Designing a minibinder for a thioesterase domain-containing protein

The target is a thioesterase domain-containing protein from Desulfocurvibacter africanus.

Target sequence: MIDAYLSAVRQESQTVNRLFGYMGIRVVEITPAHAVLALPFREEFLQGAGSLAGGIQAALMDEAMAHAVLAGLEPDRQTVTMDLHMRYLRPAGRSSLRAEARIVRRGGRVVVVEGEIQNDAGEAVSLATASFLIIRPESRQPKG

Starting binder sequence: SEDEEARALYRRMAEALESGRAEELDVSDEELMILWRFAQRRFGDPVGAVGEALDDGDDDDELKLLARVVNYYLEN

Computed backbone of the complex, before any changes:
């Protein structure tokens, strides 16, 4: 399941992750230790003052982190974000973004991840840390 | 309340840790999320703060219990 998903999501024409398709997120790299996602600029990402919305950056970062976590999981596992701490260092402007996530520590139940988003000029625009929970999806209930 | 559930949980886990029986506890994903939300409220960043909470000369036994349990999940 996870291996097939990760193979498919790397394709530019992928349909397995609708959020990636909707936002235009492209996969640069996904490994058990590290993931990199790119987000080409769109006018729709600007908040009312004309800066790239912090919420868009958080979504991109959470996806980059989640995919690094997924790449190291057994096939029958899922993950959910328990906390995400963003620090916004400078306005992202009208730039494409590159989110890089790195596994800090991978426990049996909890994975610690950190990350950084850079603009087109290679400047860090935000930093993040997060904790992810490794879960086993509940099986479907059997018929009576 | 959720705070009461979190306190019951980390006290139970801390007892299991002290008796060497932590692996015998069946902590659900939901219970772990409750614990982690509580730790986030208490520490701000549980990962960044837990080491200092464990090593501090602070005699607040409840904070140390919580920190031990959080640290257990970060390490195991």
């Amino acid at each position: 399941m996870i291996d097939a998903y990760l193979s498919a999501v790397r394709q530019e024409s992928q349909t397995v992750n609708r959020l990636f398709g909707y936002m235009g997120i492209r996969v640069v790299e996904i490994t058990p230790a590290h993931a990199v996602l790119a987000l080409p600029f769109r006018e729709e990402f600007l908040q009312g003052a004309g800066s790239l919305a912090g919420g868009i950056q958080a979504a991109l970062m959470d996806e980059a982190m989640a995919h690094a976590v997924l790449a190291g999981l057994e096939p029958d596992r899922q993950t959910v974000t328990m906390d995400l701490h963003m620090r916004y260092l400078r306005p992202a402007g009208r730039s494409s973004l590159r989110a890089e996530a790195r596994i800090v520590r991978r426990g049996g139940r909890v994975v610690v991840v950190e990350g950084e988003i850079q603009n087109d000029a290679g400047e860090a625009v935000s930093l993040a840390t997060a904790s992810f929970l490794i879960i086993r999806p509940e099986s479907r209930q059997p018929k009576g | 309340s959720e705070d009461e559930e979190a306190r019951a949980l980390y006290r139970r886990m801390a007892e299991a840790l002290e008796s060497g029986r932590a692996e015998e506890l069946d902590v659900s994903d939901e219970e772990l999320m409750i614990l982690w939300r509580f730790a986030q409220r208490r520490f701000g960043d549980p990962v960044g703060a837990v080491g200092e909470a464990l090593d501090d000369g602070d005699d607040d036994d409840e904070l140390k219990l919580l920190a031990r349990v959080v640290n257990y999940y970060l390490e195991n």

All structures here, and all verdicts on how a swap affects binding, are computed rather than measured.

What does W36S do to the starting binder, our first template? W36, on helix 2, rests against target M82, V110 and S131 and hydrogen-bonds to D83.

Result: Predicted affinity decreases sharply, and the binder cannot be placed reliably. Serine is probably too small to replace a ring that both covers nonpolar surface and donates a hydrogen bond.

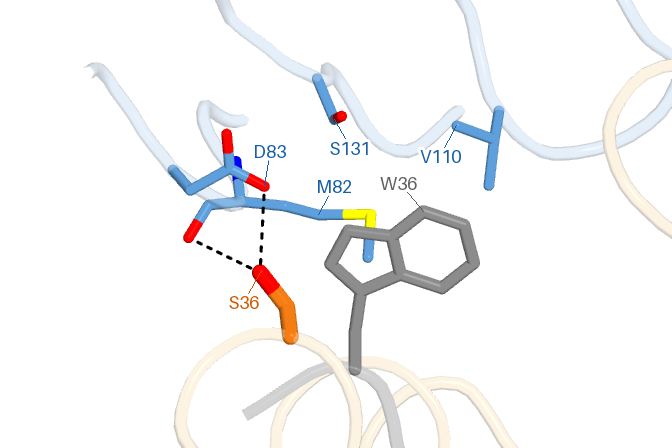
W36S, with the old side chain gray, the new one orange, and target M82, D83, V110 and S131 blue. Each close-up shows one of several predicted models, with close polar atoms joined by dashes; the text follows the consensus of the predictions, so the two can differ.

How about S28A, at a binder loop residue that only grazes target R109?

Result: The modelled interaction is essentially unchanged, and the template stays. Alanine grazes R109 too, suggesting that the hydroxyl adds little.

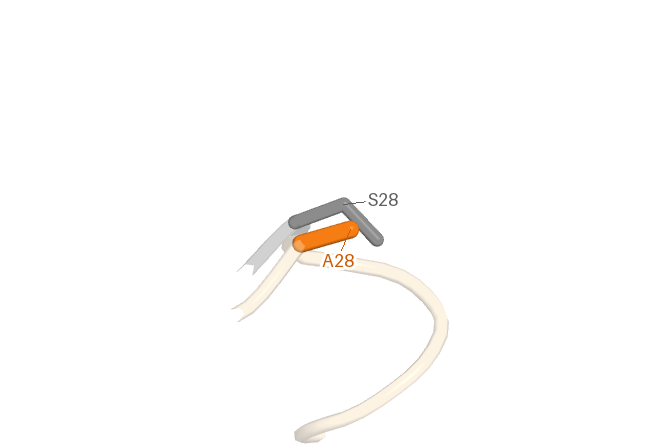
S28A, with no target residue near enough to draw.

What happens with L32F/V47Y/L66F/E75F? L32 on helix 2 contacts target R109 and L133, and V47 on helix 3 meets target V112. On helix 4, L66 has no consistent partner and E75 skims target R105.

Result: The combination is expected to hurt, and its binding position is uncertain. Aromatic rings may crowd the interface, though no single swap can be blamed.

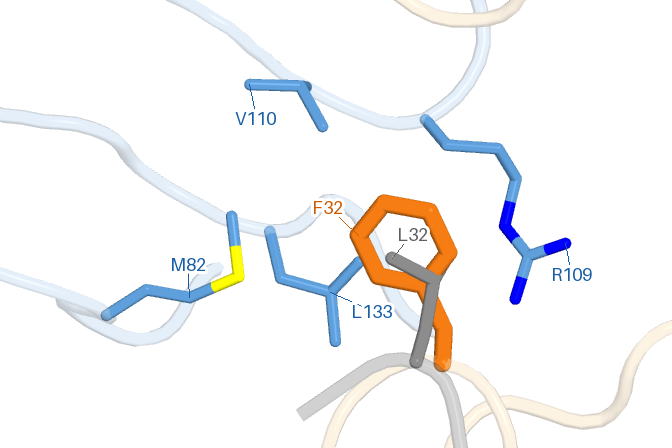
L32F beside target M82, R109, V110 and L133.

How does P46E/Y73D/L74K/E75D fare? P46 and E75 lightly brush target D83 and R105, respectively. On helix 4, Y73 lies against target R109, while L74's backbone hydrogen-bonds to R105.

Result: The modelled interaction gets much weaker, with no dependable arrangement. Placing charges where a ring and nonpolar side chains sat may be costly, since charged groups resist leaving water.

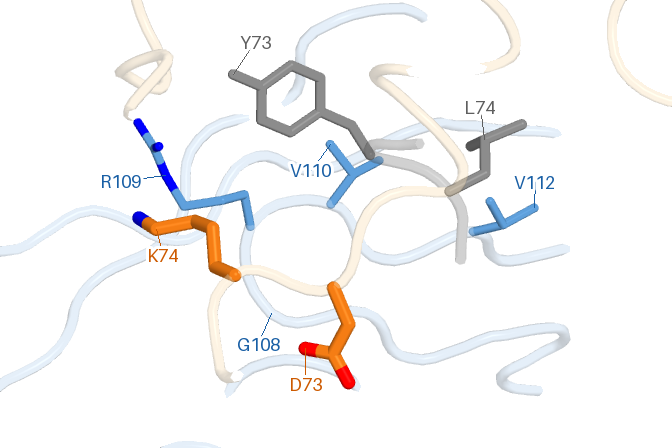
L74K and Y73D, overlaid on the template's pose, with target G108, R109, V110 and V112.

What about just L32F/E75F, changing the leucine against target R109 and L133 and the glutamate near target R105?

Result: Predicted affinity decreases. F32 adds contact with target V110, F75 leans on R105, and binder Q40 gains a hydrogen bond to target D83. However, binder W36 loses its own bond to D83 and its contact with target S131. Disturbing the tryptophan may outweigh the gains.

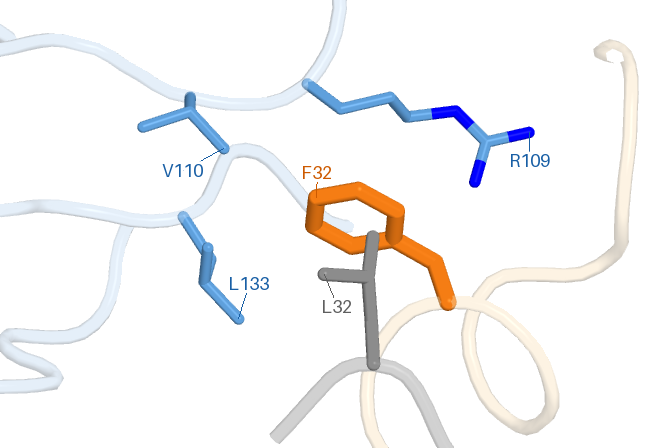
L32F with target R109, V110 and L133.

What is the effect of M33Y, where the helix 2 methionine sits against target L133?

Result: This swap is predicted to destabilize the complex and leaves its geometry unclear. A rigid ring may fit this spot less easily than flexible methionine.

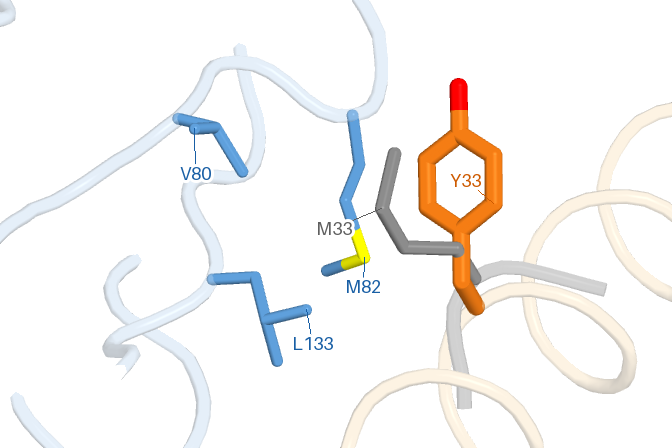
M33Y near target V80, M82 and L133.

Where does L32Y/Q40E/V47M/N76Q lead? L32 touches target R109 and L133, Q40 on helix 2 touches target D83 and H85, and V47 meets target V112. The terminal N76 shares a backbone hydrogen bond with target G108.

Result: Predicted affinity falls steeply, and no trustworthy placement emerges. Binder E40 could repel D83, and the larger residues at 32 and 47 could add crowding.

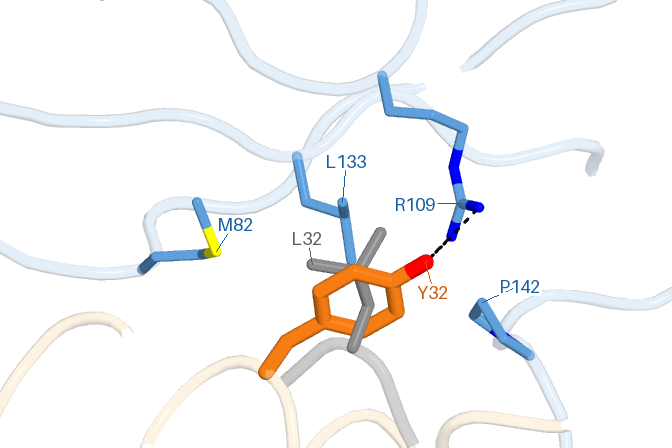
L32Y among target M82, R109, L133 and P142.

And D29N/V47T/Y73M/L74D? D29 on helix 2 forms a salt bridge with target R109 and touches L133 and I135. V47, Y73 and the L74 backbone engage target V112, R109 and R105, respectively.

Result: These swaps are expected to hurt considerably. The new contacts are uncertain, but removing both a negative charge and an aromatic ring from beside R109 is a plausible cause.

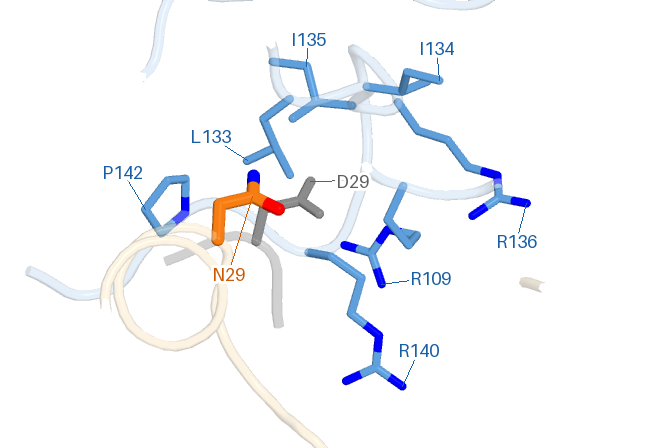
D29N with nearby target residues, including R109, L133, I135 and R136.

What does Y73E do alone, putting an acid in place of the ring against target R109?

Result: The modelled interaction gets weaker, and the binder has no clear position. Although glutamate can pair with arginine, this site may prefer a broad surface for R109 to lie on.

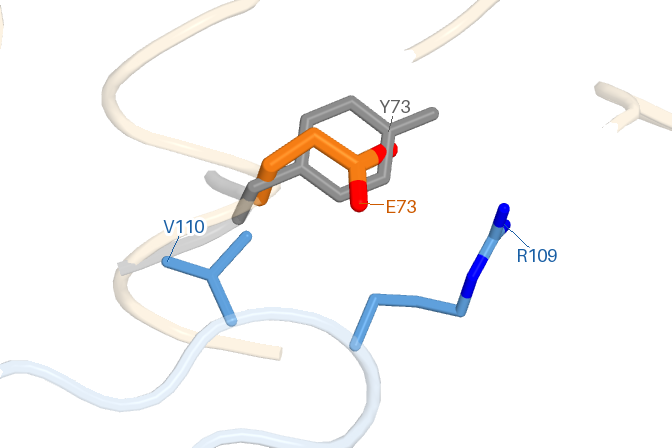
Y73E beside target R109 and V110.

What comes of S28K/D29E/L32T/Q40V? Around target R109, S28 makes a glancing contact, D29 a salt bridge and L32 a packing contact. Q40 adjoins target D83 and H85.

Result: Predicted affinity decreases, without a reliable structure to explain it. Lysine may repel R109, and threonine offers less nonpolar surface than leucine.

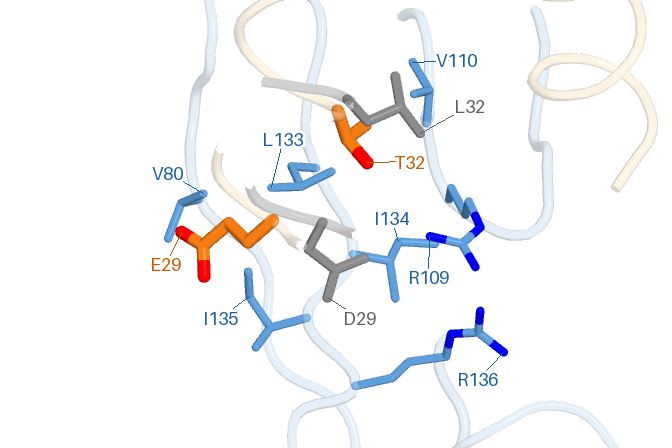
D29E and L32T facing target residues including R109, V110, L133 and I135.

How does V27L/V47A compare? V27, in a binder loop, hydrogen-bonds through its backbone to target R109, and V47 presses on target V112.

Result: The pair is predicted to stabilize the complex, and this design becomes the template. L27 and A47 keep those contacts, while binder D26 gains a salt bridge to R109. The binder may settle slightly differently, though either swap could be responsible.

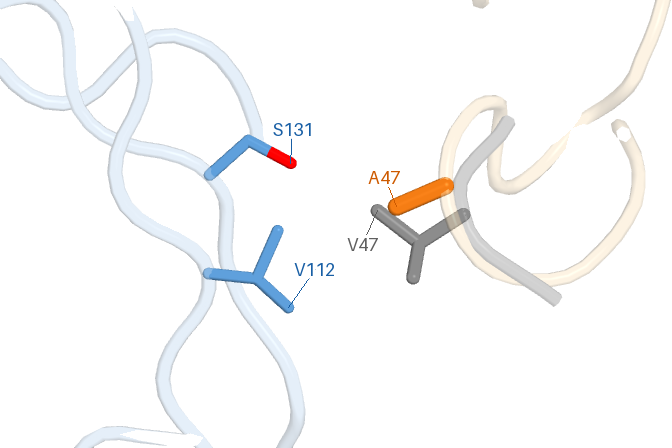
V47A next to target V112 and S131.

What follows from D29N/Y73E, which changes the aspartate paired with target R109 and the ring resting on it?

Result: The modelled interaction gets weaker. N29 hydrogen-bonds to target R109, E138 and the R136 backbone, but E73 scarcely reaches the target and binder D26 loses its salt bridge. The new hydrogen bonds apparently cannot replace the lost charge pairing and packing.

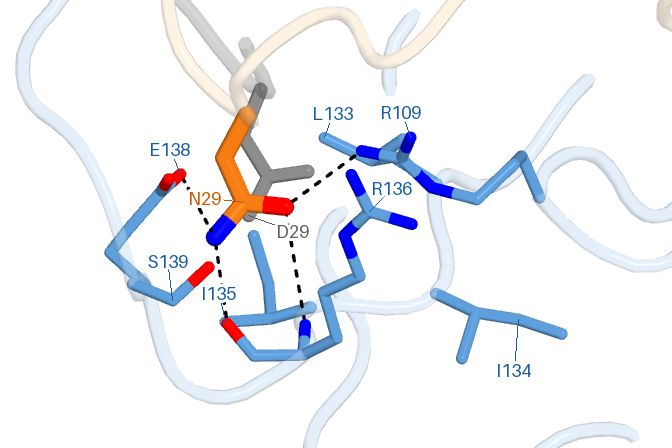
D29N amid target residues including R109, I135, R136 and E138.

Does V70I matter, at a helix 4 position without lasting target contact?

Result: Predicted affinity increases, and V70I joins the template. I70 makes no lasting contact either, so the interface does not explain the gain. Better packing within the binder is one possibility.

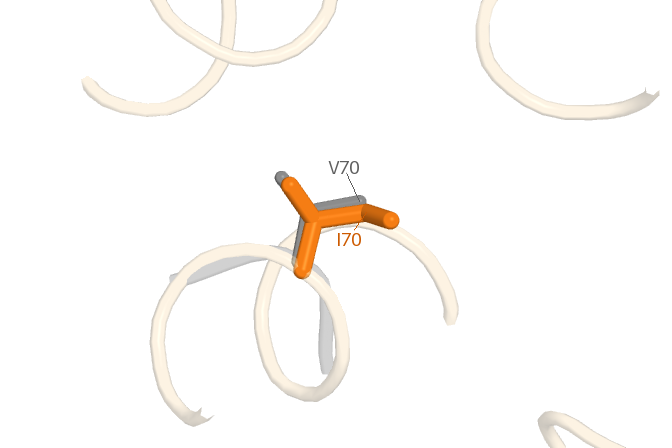
V70I, with no target residue within drawing range.

What about S28E/E30K/M33L/P46L? In this template, the S28 backbone hydrogen-bonds to target R109, and M33 contacts target V80 and L133. E30 has no regular partner, and P46 just brushes target D83.

Result: This design is predicted to destabilize the complex severely, leaving its arrangement unresolved. Branched leucine may fit poorly at 33, or losing proline may alter the start of helix 3.

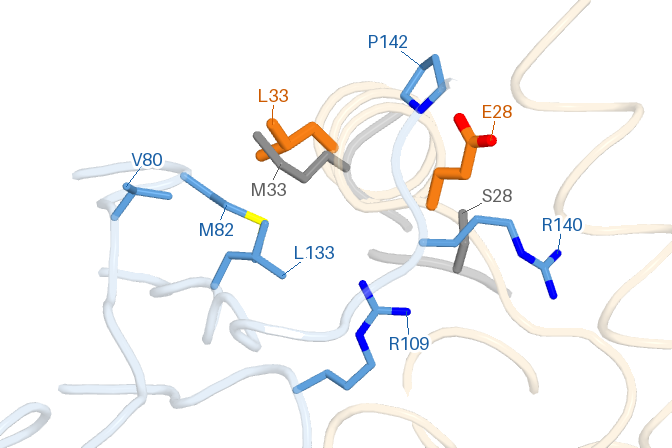
M33L and S28E with target residues including V80, M82, R109 and L133.

How does L32V/A47V/N71H/E75F turn out? L32 lies against target R109 and L133, and A47 against target V112. N71 makes no persistent contact, and E75 skims target R105.

Result: The modelled interaction gets far weaker. V47 still meets V112 and F75 rests on R105, but V32 retains only L133, and binder D26 loses its bridge to R109. A looser hold on that arginine may be the cost, even though binder D45 no longer sits near the like-charged target D83.

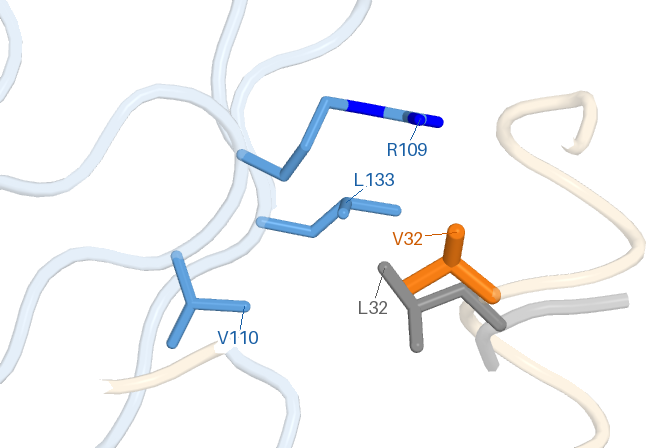
L32V near target R109, V110 and L133.

What does D3E/G51E/Y73F/E75N bring? D3 on helix 1 and G51 on helix 3 lack stable target contacts, Y73 leans on target R109, and E75 grazes target R105.

Result: The set is expected to help and becomes the template. F73 keeps the R109 contact, suggesting that the hydroxyl is dispensable, and N75 still grazes R105. Binder D26 and S28 now touch target P142, while binder D29 trades contacts with target L133 and S139 for a backbone hydrogen bond to Q141. That shift may contribute, but no swap can be credited alone.

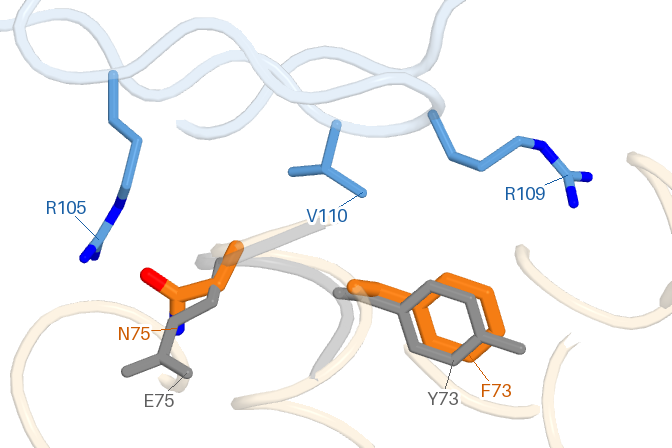
Y73F and N75 from the E75N swap, beside target R105, R109 and V110.

What happens with D26A/L32Q/D45I/F73L? D26 forms salt bridges with target R109 and R136, and L32 contacts target M82, R109 and L133. Loop residue D45 touches target H85 near D83, and F73 rests on R109.

Result: Predicted affinity decreases greatly, with no convincing placement. Any relief of repulsion at D83 is probably outweighed by lost charge pairing and packing around R109.

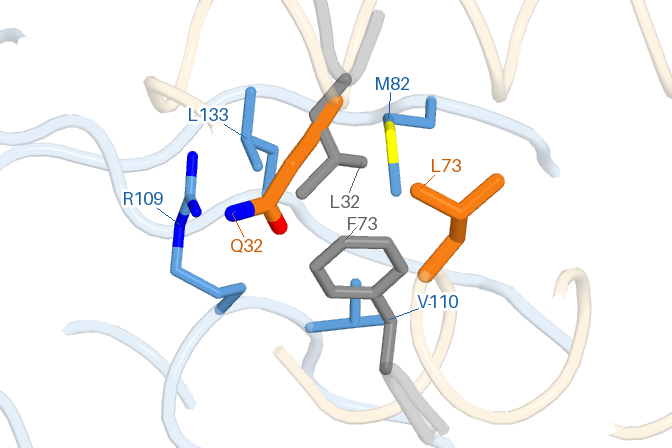
L32Q and F73L, overlaid on the template's pose, with target M82, R109, V110 and L133.

And L32V/D59V? L32 spans target M82, R109 and L133, whereas loop residue D59 has no consistent target contact.

Result: The pair is expected to hurt. V32 reaches only L133, V59 stays off the interface, and binder Q40 stops packing against target D83. Valine's shorter reach is the likelier cause, although neither swap is isolated.

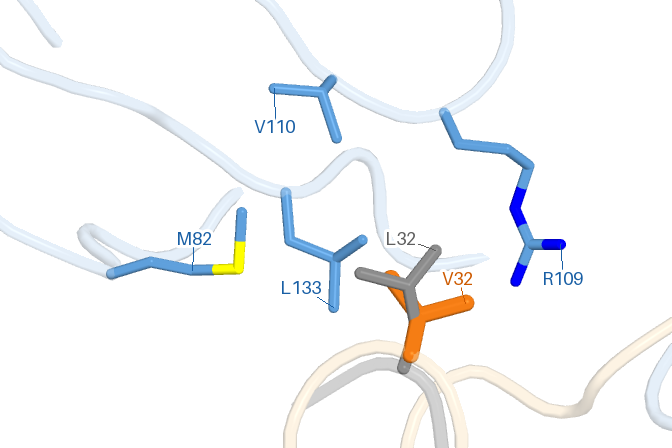
L32V with target M82, R109, V110 and L133.

The best design overall carries D3E/V27L/V47A/G51E/V70I/Y73F/E75N. Its predicted affinity is far higher than the starting binder's, and its interface is modelled with confidence.

Final sequence: SEEEEARALYRRMAEALESGRAEELDLSDEELMILWRFAQRRFGDPAGAVEEALDDGDDDDELKLLARVINYFLNN

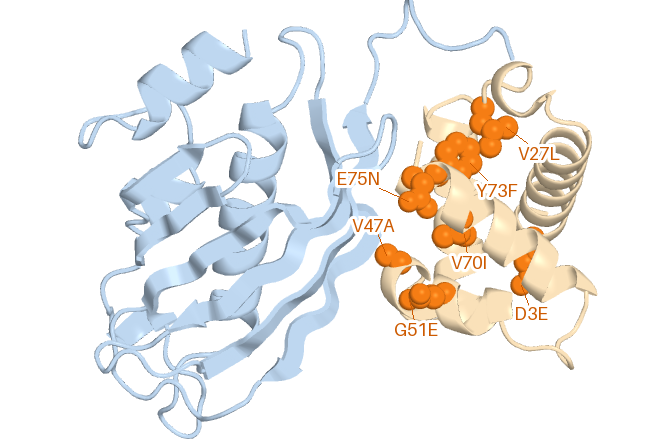
The final complex, with the target pale blue, the binder pale orange, and side chains that differ from the start as orange spheres.

So what does this target want? The predictions favor a nonpolar helix face against the target's strands, around M82, V110 and L133. On the binder, that means tryptophan at 36, which also hydrogen-bonds to target D83, leucine at 32 and methionine at 33. A small alanine at 47 is enough to meet target V112, and isoleucine is preferred to valine at 70, despite making no regular target contact.

Around target R109 and R136, the predictions favor binder aspartates at 26 and 29, backbone hydrogen bonding from 27, and an aromatic ring at 73 for R109 to rest on. They argue against serine at 36, tyrosine at 33 and an acid at 73. Every design that replaces binder L32 or D29 also loses predicted affinity, though always alongside other swaps. Extra contacts appear to be a poor trade when they disturb the binder's tryptophan or its hold on target R109.